User: The target is a glutaredoxin family protein.

Target sequence: MKERMETTKVPGENKKHRVLMYAISTCPWCKKAKKFLIDNNIEYEYIDIDLCDEEDQQKIRKDILMRGRQLIYPMIIIDEKIYSNPHEDELMAALES

Starting minibinder: SKKKLKKLRRRLLRLRAYKIAKDEGDRLEAGDEDAPEDARELAEELLAESPDDVTVSNFAEQVVGYIEDQDPEDVKEWGEDIANQ

Structure prediction before any mutation:
């Protein structure tokens, strides 16, 4: 039984950090965050939660809540640190550190 | 059937999200000072009725918390995208 969910991987020249985004495909803040990462050449992966089946959606919801976070998207995990709908300045600072 | 009822409920919730986005987005664009609070009230009701629809509940949550931070054009486009999904 596989424990990992399949992600969409987006290539980028900057591989300094391991970046995962939980997103909603229709959410403009999620679209803007994806564009920001692409425009800055950041390698990252994402899951569009709204496009997952109900079982996978429940797994993601539980993971976020167990981390003590509200369900606020986009949720961007950079290495071990979690950012809930970060402003671009905060996101850039995280990616440069 | 349960499948058909669930699909109908989901469509109705998405149309409610669209209506909030369009009506309150138009009012925000026009500078109506009451639009943010009205949108929040409608979104709170929608959020309570949509726990199993992650698209609708995300829209509702963001309206409740952040509507004043949104470009009205983005809000209206969001509603259209939700309704077309």
């Amino acid at each position: 039984m596989k424990e990992r969910m399949e992600t969409t991987k987006v290539p980028g020249e900057n591989k300094k950090h391991r970046v995962l985004m939980y997103a909603i495909s229709t959410c403009p803040w999620c679209k803007k965050a994806k564009k920001f990462l692409i425009d800055n050449n950041i390698e990252y992966e994402y899951i569009d939660i709204d496009l997952c089946d109900e079982e996978d959606q429940q797994k993601i919801r539980k993971d976020i809540l167990m981390r003590g976070r509200q369900l606020i998207y986009p949720m961007i995990i950079i290495d071990e640190k979690i950012y809930s709908n970060p402003h671009e300045d905060e996101l850039m600072a995280a990616l440069e550190s | 059937s349960k499948k058909k009822l669930k699909k109908l409920r989901r469509r109705l919730l998405r149309l409610r999200a669209y209506k909030i986005a369009k009506d309150e987005g138009d009012r925000l664009e026009a500078g109506d000072e009451d639009a943010p609070e009205d949108a929040r009230e409608l979104a709170e009701e929608l959020l309570a009725e949509s726990p199993d629809d992650v698209t609708v509940s995300n829209f509702a949550e963001q309206v409740v918390g952040y509507i004043e931070d949104q470009d009205p054009e983005d809000v209206k486009e969001w509603g259209e995208d939700i309704a077309n999904q």

All structures and binding effects here are computed by a model, not measured. What does the binder edit Trp78His do?

Reply: Predicted binding is about the same, so the starting design remains the incumbent. In helix 4, Trp78 lies against target Thr26, Cys27 and Pro28 and hydrogen-bonds to the Thr26 backbone. Histidine meets target Pro28 and Trp29 instead, and the pose shifts. Binder Lys6 loses its salt bridge, among other losses, but new hydrogen bonds from binder Thr55 and Asn58 may compensate.

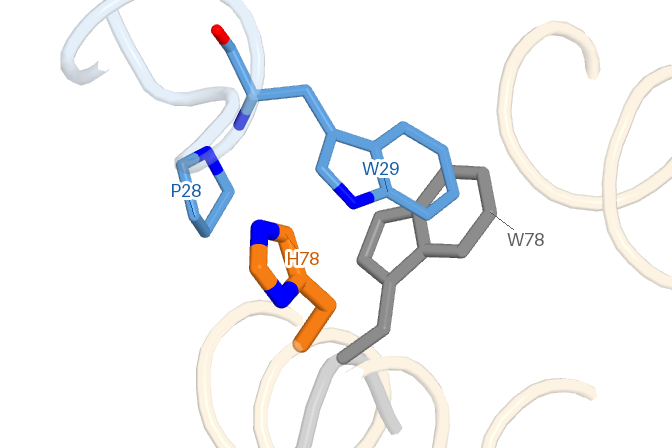
Trp78His near target Pro28 and Trp29, with the old binder laid onto the new pose, the old side chain gray, the new one orange and target residues blue. Throughout, dashed lines are the polar contacts of just the one model drawn; some don't hold up in repeat predictions, and the text doesn't count them.

User: What about Asp81Pro, in the same helix?

Reply: This variant is predicted to bind more weakly than the incumbent and is dropped. Asp81 rests against target Thr26 and forms a salt bridge with target Lys31. The variant has no reliable pose, but proline removes the charge and tends to disrupt helices, and either could account for the loss.

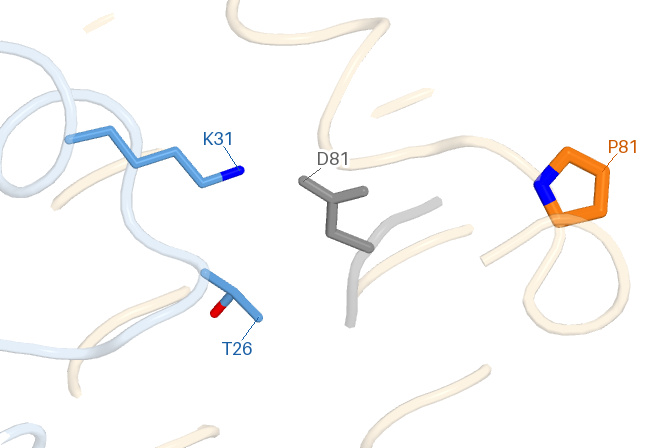
Asp81Pro laid onto the earlier pose, with target Thr26 and Lys31.

User: How does Val54Met fare in helix 3?

Reply: The binder is predicted to bind more weakly, so valine stays. Val54 nestles against target Ile24, Ile49 and Asp50. Methionine is also hydrophobic but may be too long for this spot, although the model cannot place the variant with confidence.

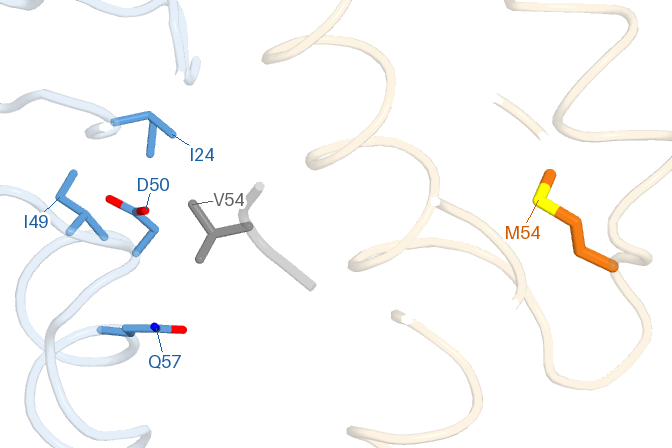
Val54Met laid onto the earlier pose, with target Ile24, Ile49, Asp50 and Gln57.

User: And Val54Ala?

Reply: It too is predicted to bind more weakly and is set aside. Its pose is uncertain, but a lone methyl group probably covers less of the target's isoleucines than valine does. Together with methionine, this suggests that size and shape matter here as well as nonpolar character.

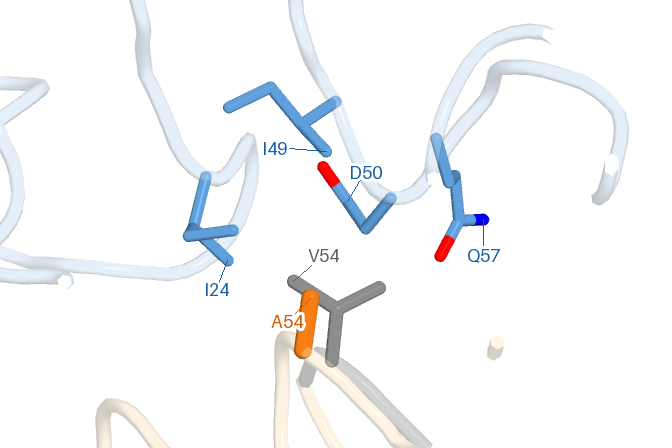
Val54Ala with target Ile24, Ile49, Asp50 and Gln57.

User: What happens with Trp78Phe?

Reply: Predicted binding hardly changes, and the incumbent stands. Phenylalanine cannot make tryptophan's hydrogen bond to the target Thr26 backbone, but it stays against target Cys27 and Pro28 and reaches Trp29, while binder Gln85 picks up contact with Thr26. As with histidine, another aromatic ring seems sufficient without that bond.

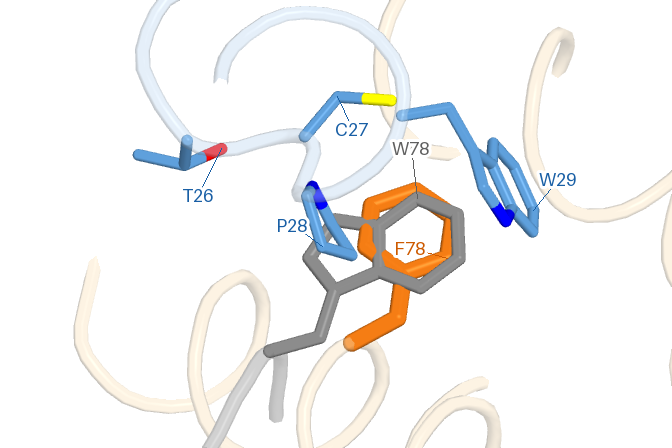
Trp78Phe with target Thr26, Cys27, Pro28 and Trp29.

User: What does Gln62Asn do in helix 3?

Reply: It is predicted to bind about as tightly as the incumbent and is not adopted. Gln62 lies against target Trp29 and hydrogen-bonds to the backbone of target Tyr73. Asparagine keeps the amide on a shorter side chain, but without a dependable pose, the contacts cannot explain why it is tolerated.

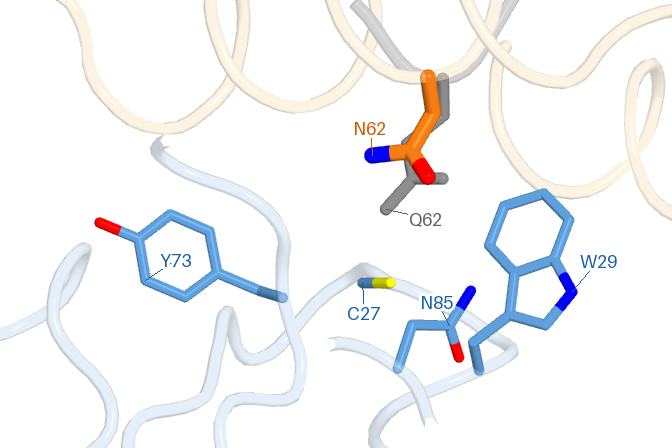
Gln62Asn with target Cys27, Trp29, Tyr73 and Asn85.

User: How about Gln70Ser, in the binder loop after that helix?

Reply: The prediction is essentially unchanged, so glutamine stays. Binder Gln70 leans on target Trp29, whereas the shorter serine only grazes it. This loop contact therefore appears to contribute little.

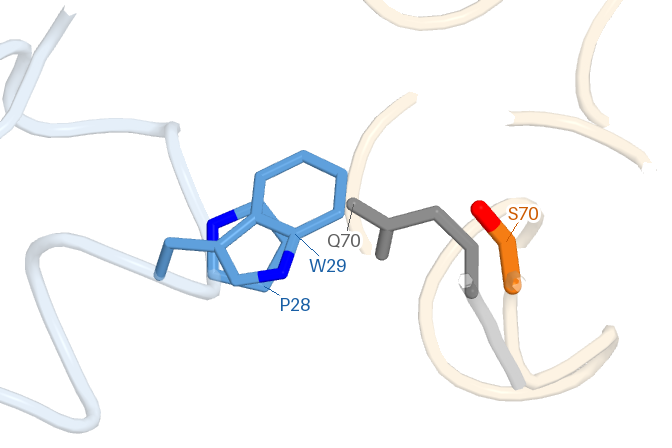
Binder Gln70Ser with target Pro28 and Trp29.

User: What comes of Asp74Tyr in helix 4?

Reply: With tyrosine, the design is predicted to bind more weakly, and the edit is discarded. Asp74 forms a salt bridge with target Lys32, which a neutral ring cannot reproduce. The new pose is unresolved, so either lost charge or added bulk could be responsible.

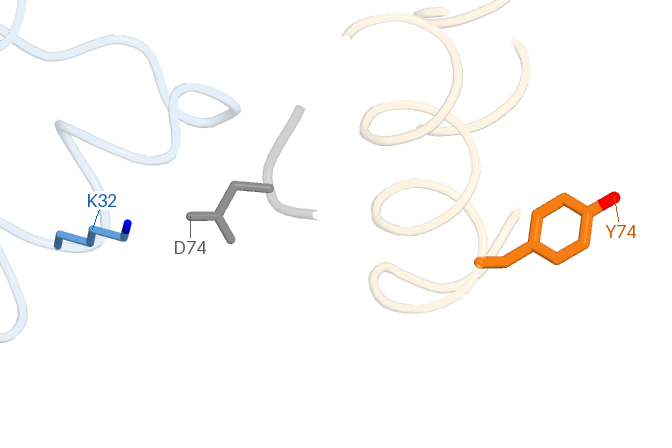
Asp74Tyr laid onto the earlier pose, with target Lys32.

User: And Gln62Ile?

Reply: That variant is predicted to bind more weakly, leaving the incumbent in place. Isoleucine's branched, nonpolar side chain cannot replace glutamine's hydrogen bond to the target Tyr73 backbone. No trustworthy pose emerges, but the contrast with asparagine suggests that a polar group is useful here.

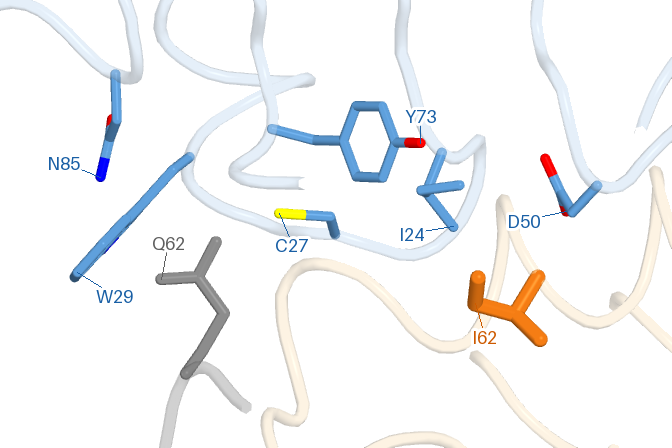
Gln62Ile laid onto the earlier pose, with target residues including Cys27, Trp29 and Tyr73.

User: What is the effect of Asp74Ala?

Reply: The design is predicted to bind more weakly, so aspartate is retained. Alanine removes the charge that pairs with target Lys32 without adding bulk. Its pose is also uncertain, but losses with both a small and a large neutral residue point to the salt bridge as the likely common factor.

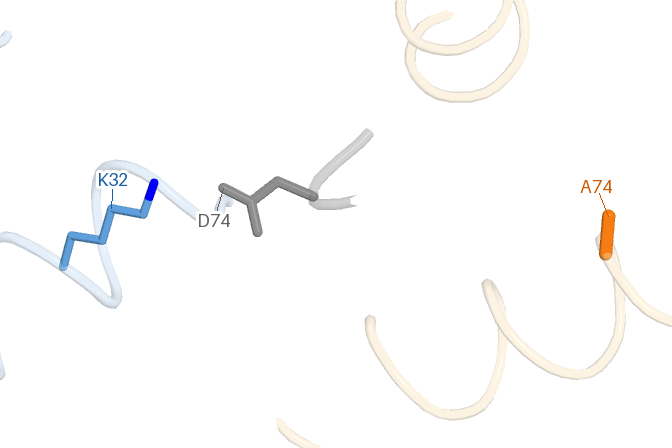
Asp74Ala laid onto the earlier pose, with target Lys32.

User: What about Gln85Met, at the binder's C-terminus?

Reply: Predicted binding stays level, and the edit is not kept. Glutamine's hydrogen bond to target Asp50 gives way to methionine lying against target Thr26 and Asp50, and binder Ile82 also settles against Thr26. The added packing may offset the lost bond.

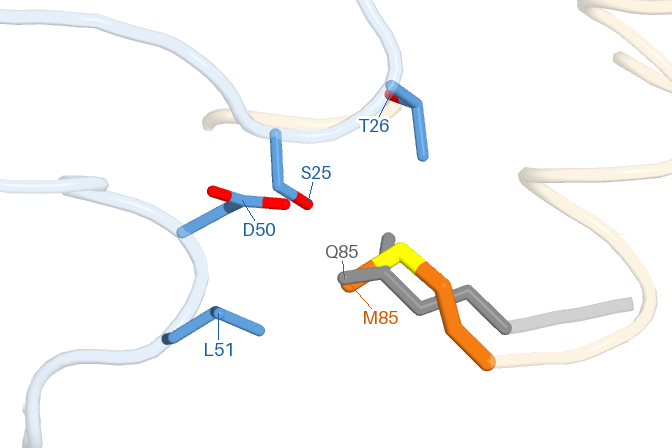
Gln85Met with target Ser25, Thr26, Asp50 and Leu51.

User: How does Lys6Ile turn out in helix 1?

Reply: It makes no appreciable difference to predicted binding, so lysine remains. Isoleucine cannot form the salt bridge that Lys6 makes with target Glu54. Although the variant's placement is unclear, this charge pair seems more dispensable than the one at binder Asp74.

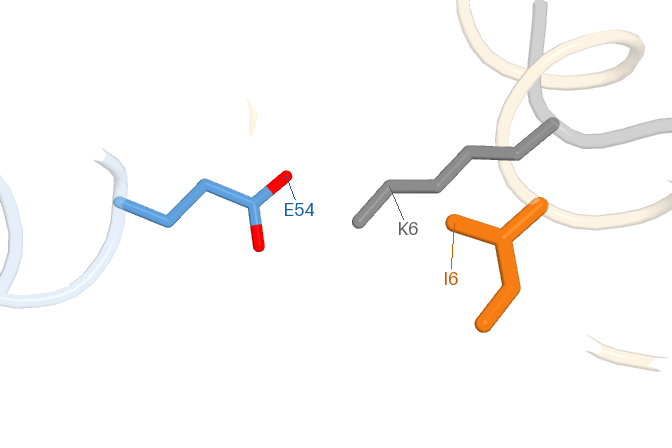
Lys6Ile with target Glu54.

User: And Ile82Ser in helix 4?

Reply: The serine variant is predicted to bind more weakly and is dropped. Ile82 only brushes target Thr26, and the variant lacks a reliable pose, so the contacts do not explain the result. Isoleucine might instead help support the binder's own helix.

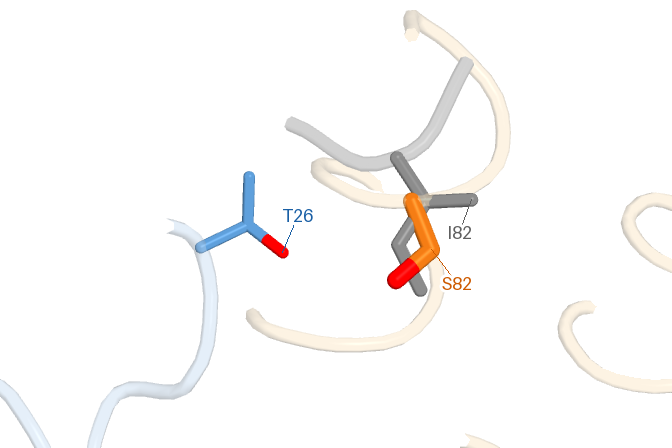
Ile82Ser with target Thr26.

User: What does Thr55Ser do in helix 3?

Reply: This design is predicted to bind more tightly and becomes the incumbent. Thr55 makes only glancing contact with target Ile24, Thr26 and Asp50, whereas serine hydrogen-bonds to Asp50. Binder Ile82 also gains contact with target Thr26. Removing threonine's methyl group may free the hydroxyl to turn toward the carboxylate.

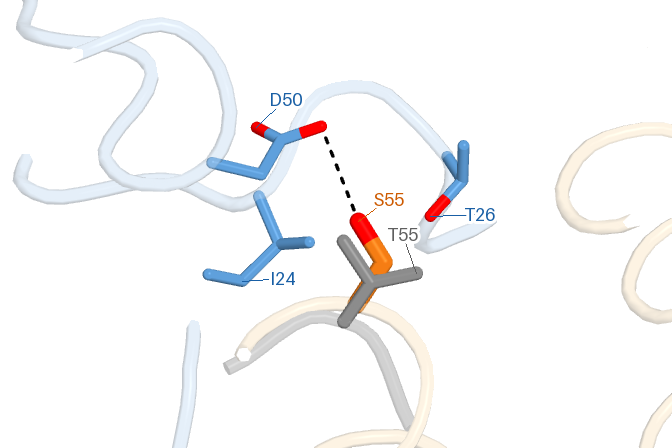
Thr55Ser with target Ile24, Thr26 and Asp50.

User: With Ser55 in place, what about Gln62His?

Reply: It is predicted to bind more tightly than the incumbent, so His62 is carried forward with Ser55. In this background, glutamine contacts target Ile72 and hydrogen-bonds to the target Tyr73 backbone. Histidine preserves these interactions and adds target Trp29, plausibly because its ring combines a flat packing surface with polar nitrogens.

Elsewhere, hydrogen bonds appear between the binder Pro51 backbone and target Arg61, binder Asn58 and the target Tyr73 backbone, and binder Glu61 and target Gln70. Binder Tyr66 loses contact with target Trp29, as does binder Ile82 with target Thr26. The gain may thus reflect a wider adjustment of the interface.

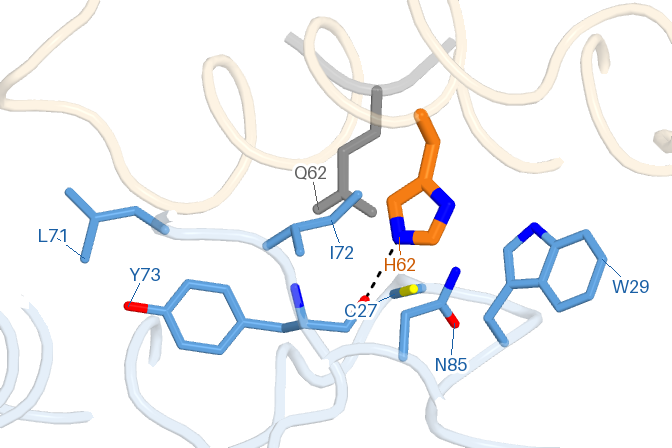
Gln62His with target residues including Trp29, Ile72 and Tyr73.

User: How does Gln85Arg fare?

Reply: With arginine, the binder is predicted to bind more weakly, and the incumbent holds. Gln85 now touches target Thr26 and hydrogen-bonds to target Asp50. Arginine keeps the Thr26 contact but bonds to target Ser25 instead. Despite its positive charge, it forms no modelled salt bridge with Asp50, perhaps because its length suits that geometry poorly.

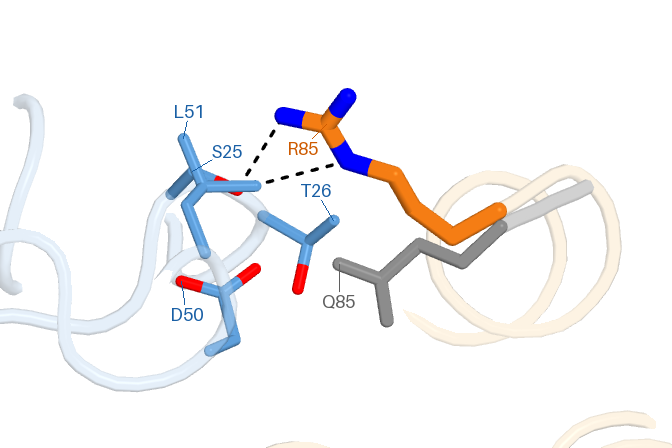
Gln85Arg with target Ser25, Thr26, Asp50 and Leu51.

User: What happens with His62Asn?

Reply: The variant is predicted to bind far more weakly, so histidine stays. Asparagine still touches target Trp29 but loses target Ile72 and the hydrogen bond to the Tyr73 backbone. Binder Glu61 also parts from target Gln70 and Ile72. Asparagine roughly matches glutamine in the starting design, but it apparently cannot sustain the broader network that forms around histidine.

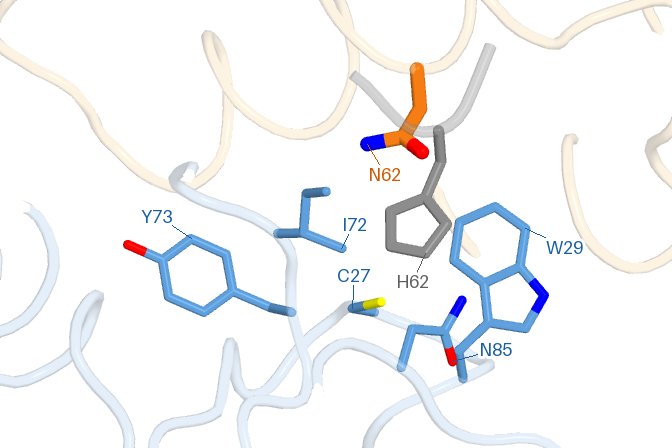
His62Asn with target Cys27, Trp29, Ile72, Tyr73 and Asn85.

User: And Val54Pro?

Reply: The proline design is predicted to bind more tightly and takes over as the incumbent. Val54 at this stage contacts target Ile24, Ile49, Asp50 and Gln57, and proline keeps all but Ile24, so contacts alone do not explain the gain. Near the start of helix 3, where proline is often well tolerated, its ring may steady the backbone while offering a compact surface that fits better than methionine or alanine.

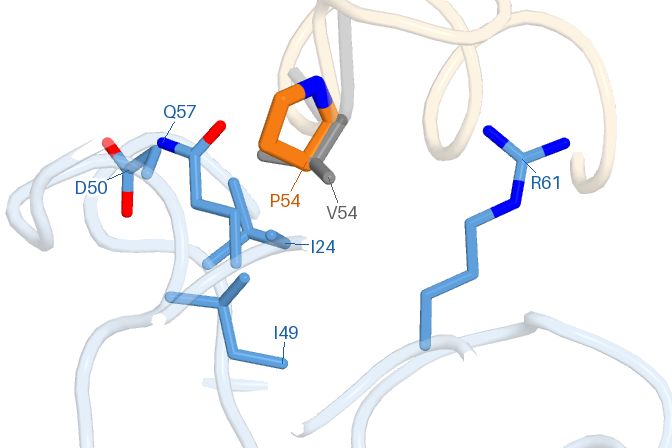
Val54Pro with target Ile24, Ile49, Asp50, Gln57 and Arg61.

User: What does Asn58Ile do, one turn along that helix?

Reply: This variant is predicted to bind far more weakly and is rejected. Asn58 fits against target Ile24 and Tyr73 and hydrogen-bonds to the Tyr73 backbone. Isoleucine is similar in size but lacks the amide. With no dependable pose, the cause is an inference: it may leave that backbone group without a partner, or its branching may fit poorly.

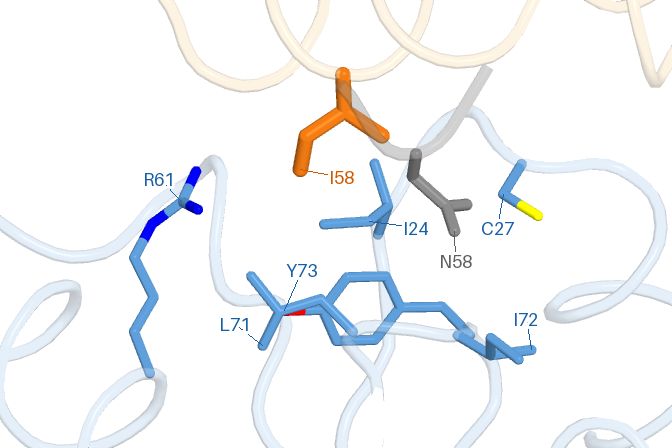
Asn58Ile with target residues including Ile24, Ile72 and Tyr73.

User: Which design is best overall?

Reply: The incumbent, carrying Val54Pro/Thr55Ser/Gln62His, is predicted to bind far more tightly than the starting design, and its interface is modelled with confidence.

Final sequence: SKKKLKKLRRRLLRLRAYKIAKDEGDRLEAGDEDAPEDARELAEELLAESPDDPSVSNFAEHVVGYIEDQDPEDVKEWGEDIANQ

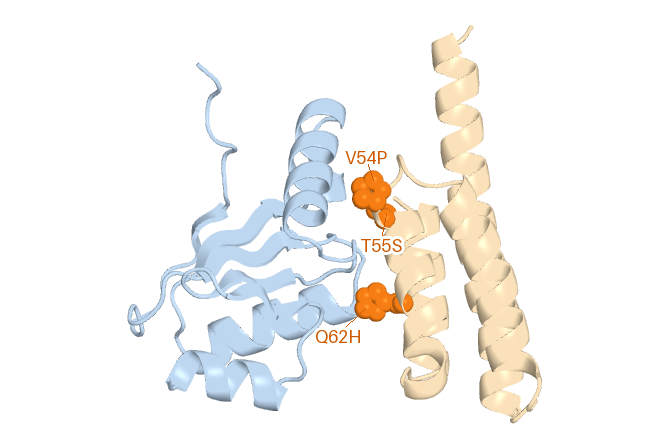
The final complex, with the target pale blue, the binder pale orange and the side chains changed by Val54Pro/Thr55Ser/Gln62His as orange spheres.

User: What does this target want from a binder?

Reply: The predictions favor a binder whose helix 3 combines close packing with well-placed hydrogen bonds. That means a compact proline at 54 against target Ile49, Asp50 and Gln57, and a small serine at 55 near Asp50. Asparagine at 58 and histidine at 62 bond to the target Tyr73 backbone, with the histidine ring also meeting target Trp29 and Ile72, and binder Glu61 reaching target Gln70.

In helix 4, they favor aspartates at 74 and 81 opposite target Lys32 and Lys31, an aromatic ring at 78 beside target Pro28, and isoleucine over serine at 82. Binder positions 6 and 70 look more forgiving, though each rests on a single substitution, and 85 accepts glutamine or methionine.

The predictions argue against isoleucine at binder positions 58 or 62, asparagine in place of His62, methionine or alanine at 54, neutral residues at 74, proline at 81 and arginine at 85.